# Stepwise mutation of a minibinder against a SpoVT-AbrB domain protein

The target was a bacterial SpoVT-AbrB domain-containing protein.

Target sequence: MSNGAHIGLFTGIHHGKLDEKNRVTIPAAWRFEGGGETSFLAMFHPALGSIVVFPPAMVRRIFDAATQVTVSDPDKMDALRLLGENSVEVACDKAGRITLNEHVVGQAALGRDIVFRGGFTTFQITSVNPPAVDRDSARTLVILRALKELGI

Starting binder sequence: MSPEERERRRQELIALLRAVGREYRALQREYRAARARGEEGAAERRRIYREMEREFDEYLDAQMAYPDPVEAQIILVAVAAE

Folding the sequences together gives this model.
Amino acid sequence: MSNGAHIGLFTGIHHGKLDEKNRVTIPAAWRFEGGGETSFLAMFHPALGSIVVFPPAMVRRIFDAATQVTVSDPDKMDALRLLGENSVEVACDKAGRITLNEHVVGQAALGRDIVFRGGFTTFQITSVNPPAVDRDSARTLVILRALKELGI
Amino acid sequence: MSPEERERRRQELIALLRAVGREYRALQREYRAARARGEEGAAERRRIYREMEREFDEYLDAQMAYPDPVEAQIILVAVAAE
Repeated sequence: MSNGAHIGLFTGIHHGKLDEKNRVTIPAAWRFEGGGETSFLAMFHPALGSIVVFPPAMVRRIFDAATQVTVSDPDKMDALRLLGENSVEVACDKAGRITLNEHVVGQAALGRDIVFRGGFTTFQITSVNPPAVDRDSARTLVILRALKELGI
Repeated sequence: MSPEERERRRQELIALLRAVGREYRALQREYRAARARGEEGAAERRRIYREMEREFDEYLDAQMAYPDPVEAQIILVAVAAE
């Protein structure tokens, strides 16, 4: 049970800044008193060209859905492995900041000015000038297949 | 799936998400009002948070049931920006 976890629906478009330590402040509209300290899962989404940030409630649902069978589903377990390899856990501090690792910042080509875009159950972080997306690359297709297997 | 069924499912998701947006904004206003009351509003803030939790679960179920996860993400972001 995720007592005090950050949960809420992410709506709207918000502007922010990436500081010198790769921290971004989650918009105040998306922060709630009962959220407390929480950990998000962040990954670069190759079909969207953005960093997608999954709240704990969604991470829990993805994991639960993948592990429902008595015998591990090999396709779902492989998709979980690929998700883990291509994502990073980011902690949200009490000031509402999350620290992105240098890798995802580079993948999304983030500069100092960034955009938060709500997606109800997730949110996205983009550069104001996002990079071109190569949807036909073998790496992109493998990642997209994994996400489709997990229903995300 | 037929093009007609896919379009129907798309419109059903959009309609659901728009209803969520209206309800979410109402809950957010209630939350801010309860927060302004400080300790006297604490129980109300907890009630509102639980209601937001239930709404999140309902919409996540609808999202995960949608046939194309990438299309669902695109729809979610577009409606969330309204």

All structures and binding outcomes described here came from computation, not from experiment.

## 1. E53K, Q73M and L76I

The first step combined E53K, Q73M and L76I, and the variant was predicted to bind worse than the start, which remained the working design. Binder residues E53, Q73 and L76 had rested against target I7, L48 and the G119–F120 loop, respectively. The variant could not be placed reliably on the target, leaving the cause unknown.

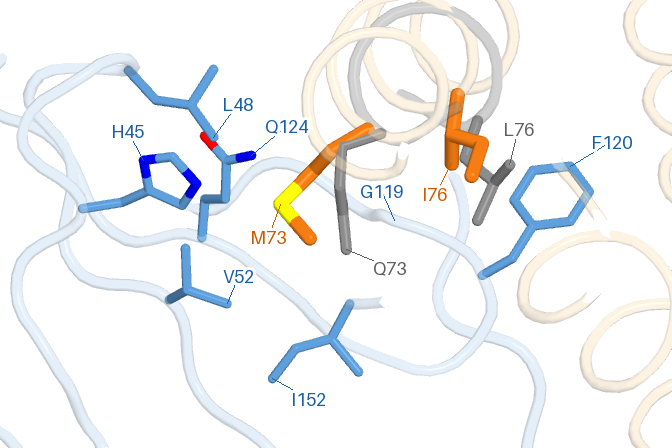
Q73M and L76I near target L48, G119 and F120, with old side chains in gray, new ones in orange and target residues in blue. Each close-up shows one of several predicted models, with close polar atoms joined by dashes; the text counts only contacts that most of the models share.

## 2. Y49E and E55L

With Y49E and E55L, predicted affinity rose sharply, and both mutations were kept. Binder Y49, in helix 2, had packed against target I7 and hydrogen-bonded to the backbone of A5, whereas the glutamate lay near the like-charged target E33. Position 55 only grazed target L9 before and after, and binder L17 and L60 lost their packing on target F120 and T121, respectively. These contacts did not explain the gain.

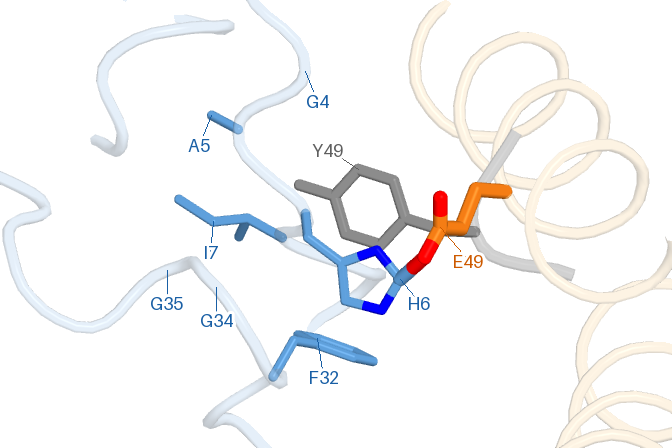
Y49E beside target A5, I7 and F32.

## 3. F56L and Q73W

F56L and Q73W together were expected to hurt binding greatly and were discarded. Binder F56 had nestled among target L9, P55, A57, M58 and T121, while Q73 met target L48. No dependable pose emerged. Leucine may have underfilled the ring's site, or tryptophan may have been too bulky for its own.

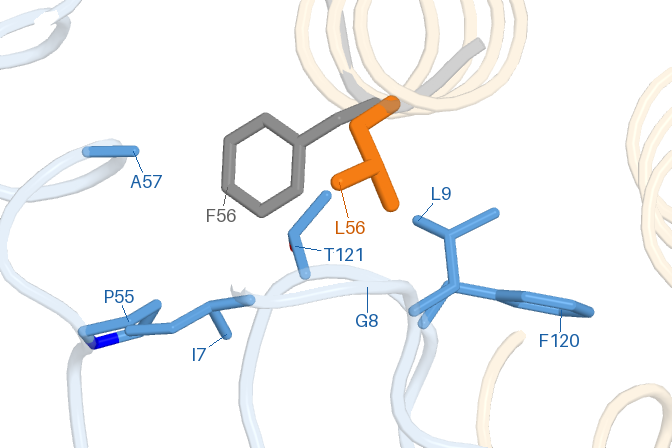
F56L, laid onto the earlier design's pose, among target L9, P55, A57 and T121.

## 4. D57K and A80V

Predicted affinity fell steeply with D57K and A80V, so neither was retained. Binder D57 had formed a salt bridge with target R61, and A80 had touched target F120 while making a backbone hydrogen bond to G12. The new arrangement was uncertain, but lysine could have repelled the arginine, and branched valine could have forced the backbones apart.

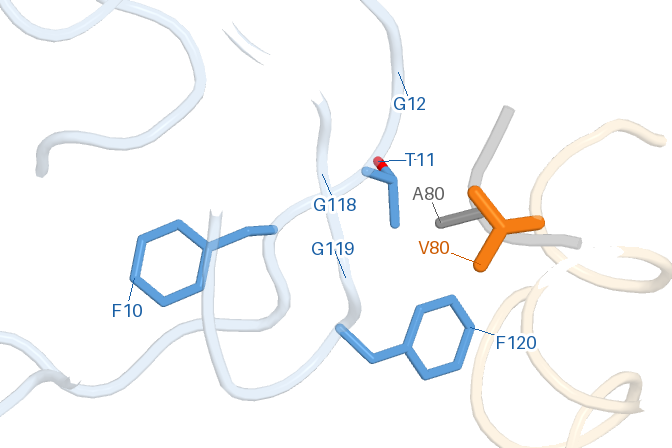
A80V beside target T11, G12 and F120.

## 5. R35E and D61Y

The variant carrying R35E and D61Y was predicted to bind worse and was set aside. Binder R35 had only brushed target E33, and glutamate put a like charge there. Tyrosine at binder position 61 gave up a salt bridge to target R61 without finding a stable partner. These electrostatic costs apparently outweighed gains elsewhere, including binder L17 against target F120.

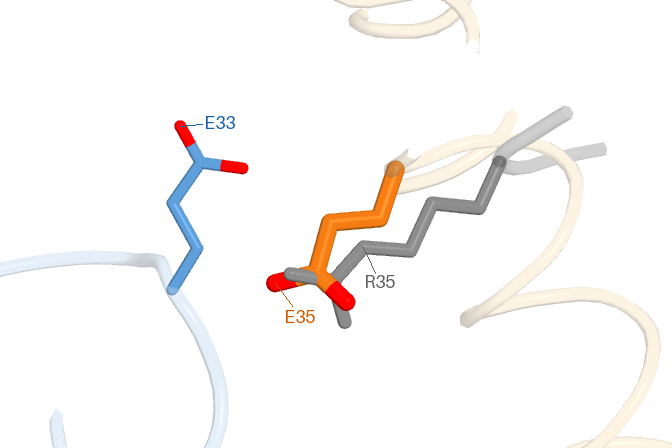
R35E near target E33.

## 6. R46Y, V70E and Q73K

R46Y, V70E and Q73K were expected to hurt binding severely, and the working design stood. Binder R46 had paired with target E33, while V70 and Q73, in helix 3, lay against target A47 and L48. The model gave no trustworthy complex. Removing the salt bridge and placing charges on a nonpolar loop were both plausible causes.

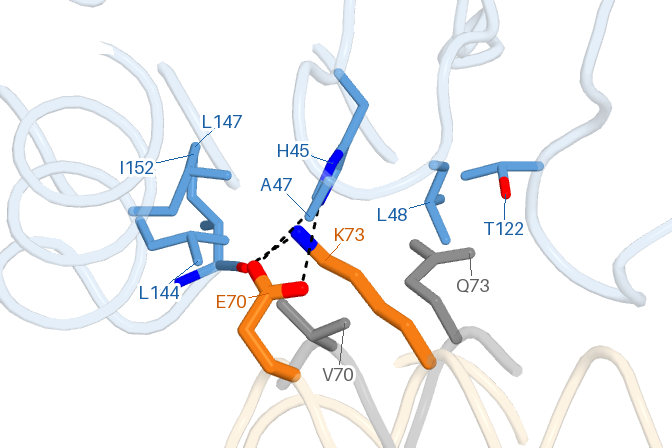
V70E and Q73K near target A47 and L48.

## 7. P69G, A80T and A81Y

After P69G, A80T and A81Y, the design was predicted to bind far worse, and all three were dropped. Binder P69 had contacted target K148, G151 and I152, while A80 and A81 sat against target G12, F120 and I13. The variant's placement was unresolved. Glycine may have loosened helix 3, or larger residues may not have fitted where the alanines had been.

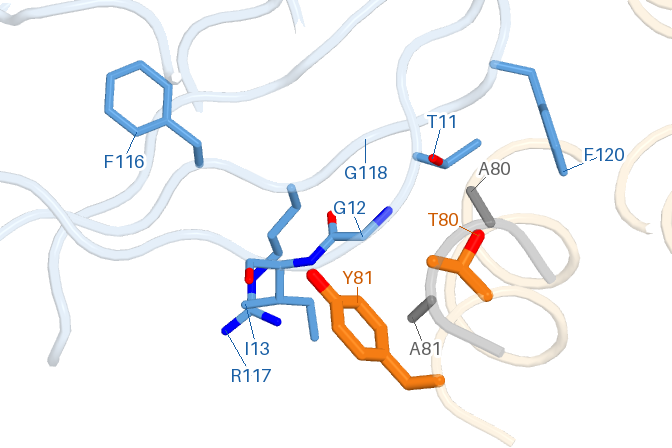
A80T and A81Y, laid onto the earlier design's pose, near target G12, I13 and F120.

## 8. F56A and Q63K

F56A with Q63K brought a large fall in predicted affinity and was rejected. The pair removed the binder's broadly packed aromatic ring and the glutamine that hydrogen-bonded to target T121. With no credible pose to inspect, neither loss could be singled out.

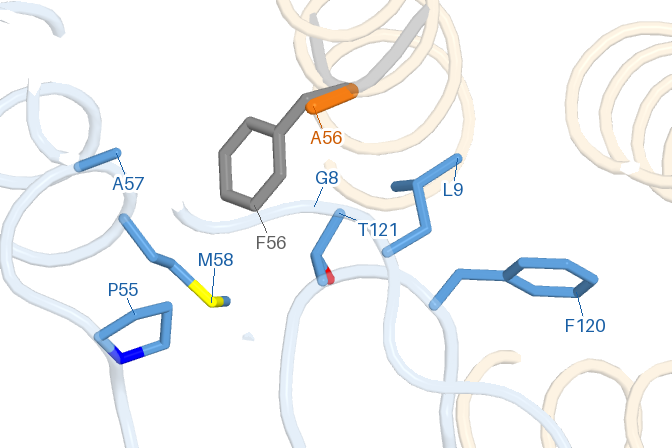
F56A, laid onto the earlier design's pose, among target L9, P55, M58 and T121.

## 9. Y24W and Q63I

The Y24W and Q63I variant was predicted to bind much worse and was not kept. Binder Y24, in helix 1, had packed against target L9 and hydrogen-bonded to its backbone. No reliable complex was obtained, perhaps because tryptophan lacks tyrosine's hydroxyl, or because isoleucine cannot reproduce the side-chain hydrogen bond from binder Q63 to target T121.

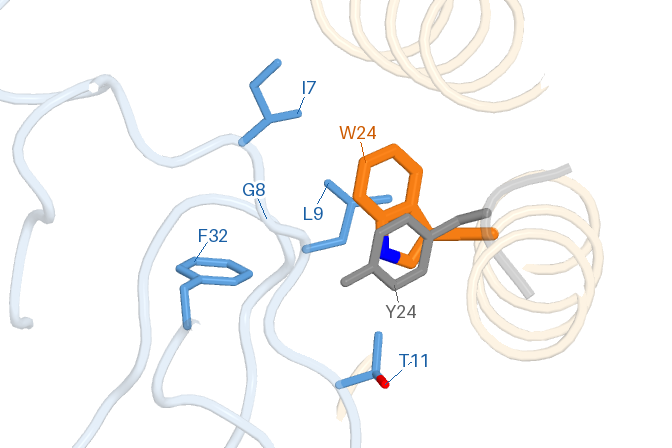
Y24W beside target G8, L9 and F32.

## 10. L55I, D57E and L76F

L55I, D57E and L76F were expected to help, and they entered the working design. Each preserved its predecessor's role: I55 skimmed target L9, E57 paired with target R61, and F76 covered target G119 and F120. Binder L17, Y24 and E53 gained packing on target F120, G8 and I7, respectively, although F56 lost target L9 and M58. The combination may have refined the fit, but no single mutation could be credited.

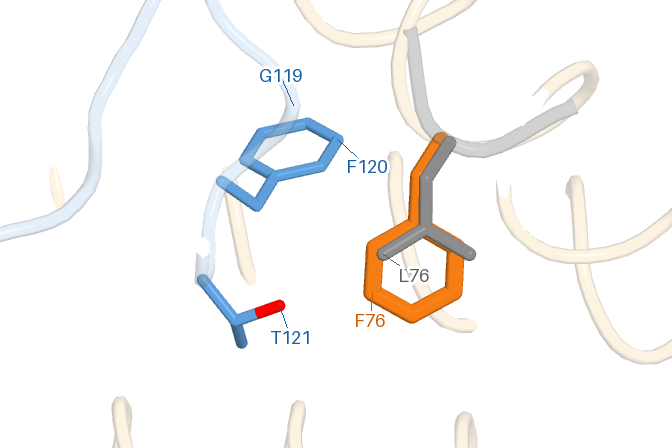
L76F against target G119, F120 and T121.

## 11. F56Q, D61R and P69N

With F56Q, D61R and P69N, predicted affinity fell markedly, and the working design was unchanged. Binder Q56 retained target I7 but lost P55, A57 and T121. D61R broke the salt bridge to the target's own R61, and P69N traded packing at the target's C-terminus for a hydrogen bond to the I152 backbone. New contacts, including binder A80 with target T11, apparently failed to compensate.

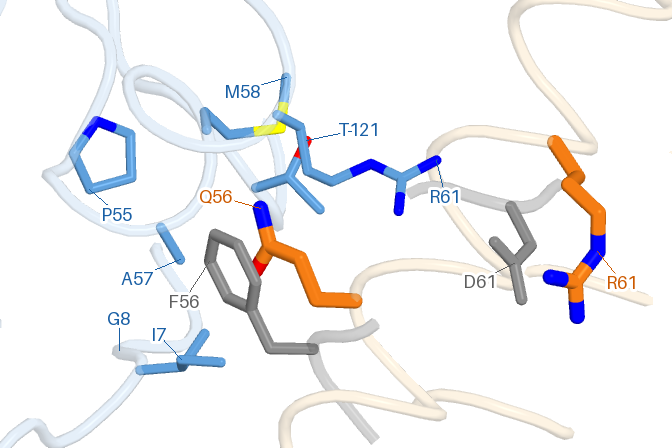
F56Q and D61R near target I7, P55, A57 and R61.

## 12. M64K, V70E and V77E

M64K, V70E and V77E were expected to hurt substantially and were abandoned. Binder M64 had leaned on target R61, V70 had met target A47, and V77 had lightly touched target R117–G119 and Q124. Although the new pose was indeterminate, charging these nonpolar positions probably made them costlier to bury, and lysine may have repelled target R61.

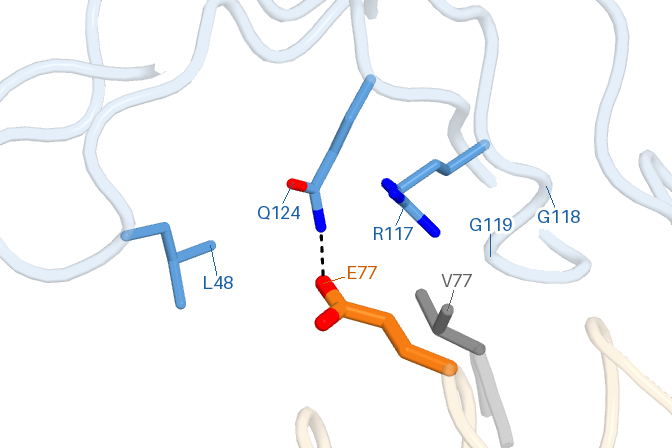
V77E near target R117, G118, G119 and Q124.

## 13. Y59V and F76Q

Y59V and F76Q gave a variant predicted to bind better, which became the working design. Binder Q76 kept packing against target G119 and exchanged the F120 contact for hydrogen bonds to the G119 backbone and T121. Binder position 59 moved from target L9 and F120 to F120 and T121. Binder V20, M52 and F56 also gained target F120, F32 and L9, respectively. Satisfying the loop's polar groups may have helped, though this could not be separated from the repacking.

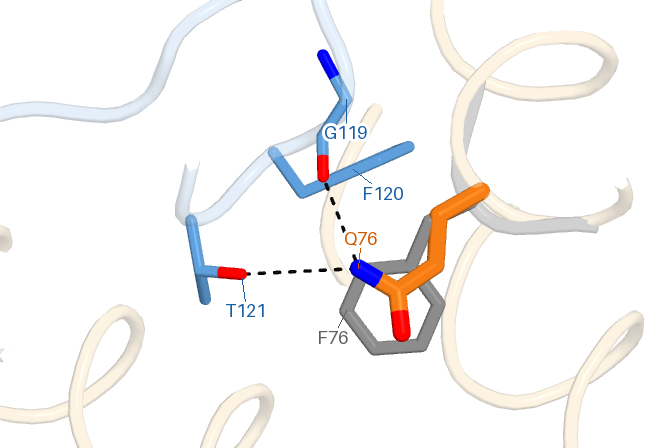
F76Q beside target G119, F120 and T121.

## 14. V59K, P69N and V77Y

Predicted affinity fell heavily with V59K, P69N and V77Y, and none was adopted. Binder K59 added a hydrogen bond to target T121, and Y77 spread over target R117–G119, F123 and Q124 while bonding to T122. However, the binder shifted, its N69 scarcely reached the target's C-terminus, and its D61 lost the salt bridge to target R61. The local gains seemed to come at the expense of the overall fit.

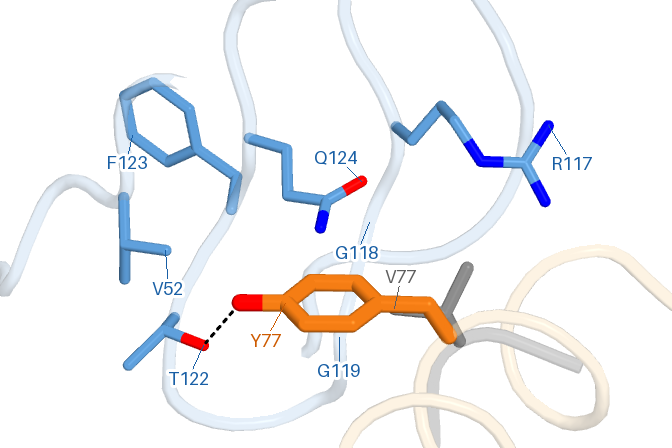
V77Y among target R117, T122, F123 and Q124.

## 15. L60F and Q76L

L60F and Q76L left predicted affinity about level, so the working design stayed. Binder F60 contacted target M58 and R61 as leucine had. L76 surrendered the glutamine's hydrogen bonds but packed against target G119 and F120. Added packing, including binder F56 on target M58, may have offset the lost polar contacts.

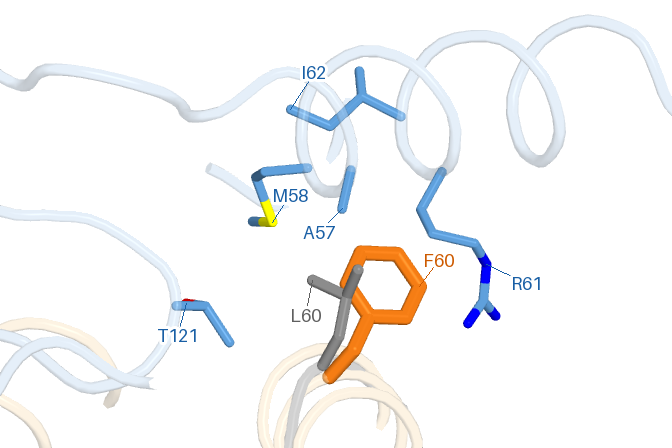
L60F near target M58 and R61.

## 16. E57R and D61E

E57R with D61E was expected neither to help nor to hurt and was not carried forward. Binder position 57 lost its salt bridge to target R61, but E61 maintained its own. This suggested that one acidic partner could suffice for that arginine.

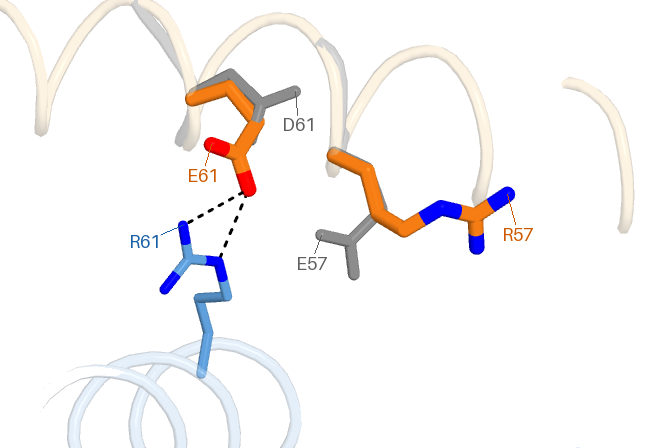
D61E and E57R beside target R61.

## 17. P3E, Y24H and E57D

The P3E, Y24H and E57D variant was predicted to bind about as well as the working design and did not replace it. Binder position 3 made no lasting contact in either form. H24 preserved packing on target G8 and L9 and the hydrogen bond to the L9 backbone, as a polar aromatic ring can. Binder D57 only just reached target R61 and V20 lost target F120, with little apparent net cost.

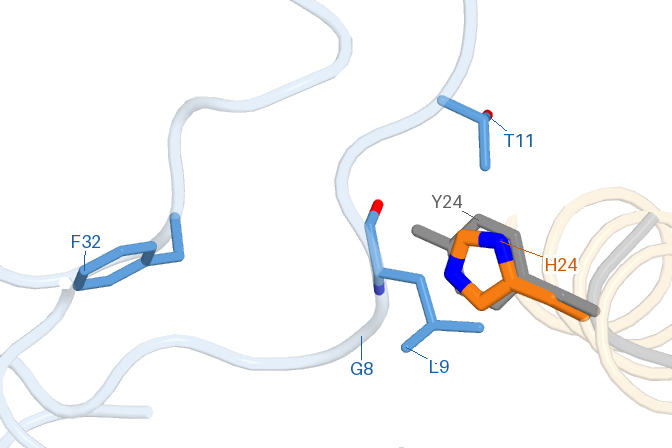
Y24H beside target G8 and L9.

## What the predictions favored

The best design came from step 13 and was predicted to bind far better than the start, with a confidently modelled interface. Relative to the start, it carried Y49E, E55I, D57E, Y59V and L76Q.

Final binder sequence: MSPEERERRRQELIALLRAVGREYRALQREYRAARARGEEGAAERRRIEREMERIFEEVLDAQMAYPDPVEAQIIQVAVAAE

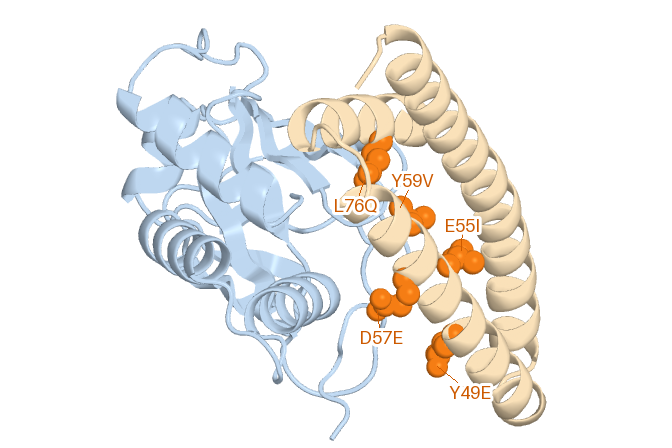
The final complex, with the target in pale blue, the binder in pale orange and side chains that differ from the start as orange spheres.

Because mutations came in groups, preferences at single positions remained inferences. The predictions favored a nonpolar centre, with binder F56 against target L9, P55, A57 and T121, and leucine or phenylalanine at binder position 60. Binder L17, V20, V59, V79 and A80 surrounded target F120. Along helix 3, they favored P69 at the target's C-terminus, valines at 70 and 77, and alanines at 80 and 81, where the chains came close.

The favored polar side chains on the binder were tyrosine or histidine at 24 for the target L9 backbone, glutamines at 63 and 73 for target T121 and T122, and an acid at 61 for target R61. Binder position 76 accommodated glutamine, phenylalanine or leucine in different backgrounds, and 57 tolerated arginine alongside E61. The large predicted gain from Y49E with E55L remained unexplained.

The predictions disfavored combinations that replaced binder F56, Q63, P69 or Q73, enlarged A80, removed the acid at 61, or put charge at 70 or 77.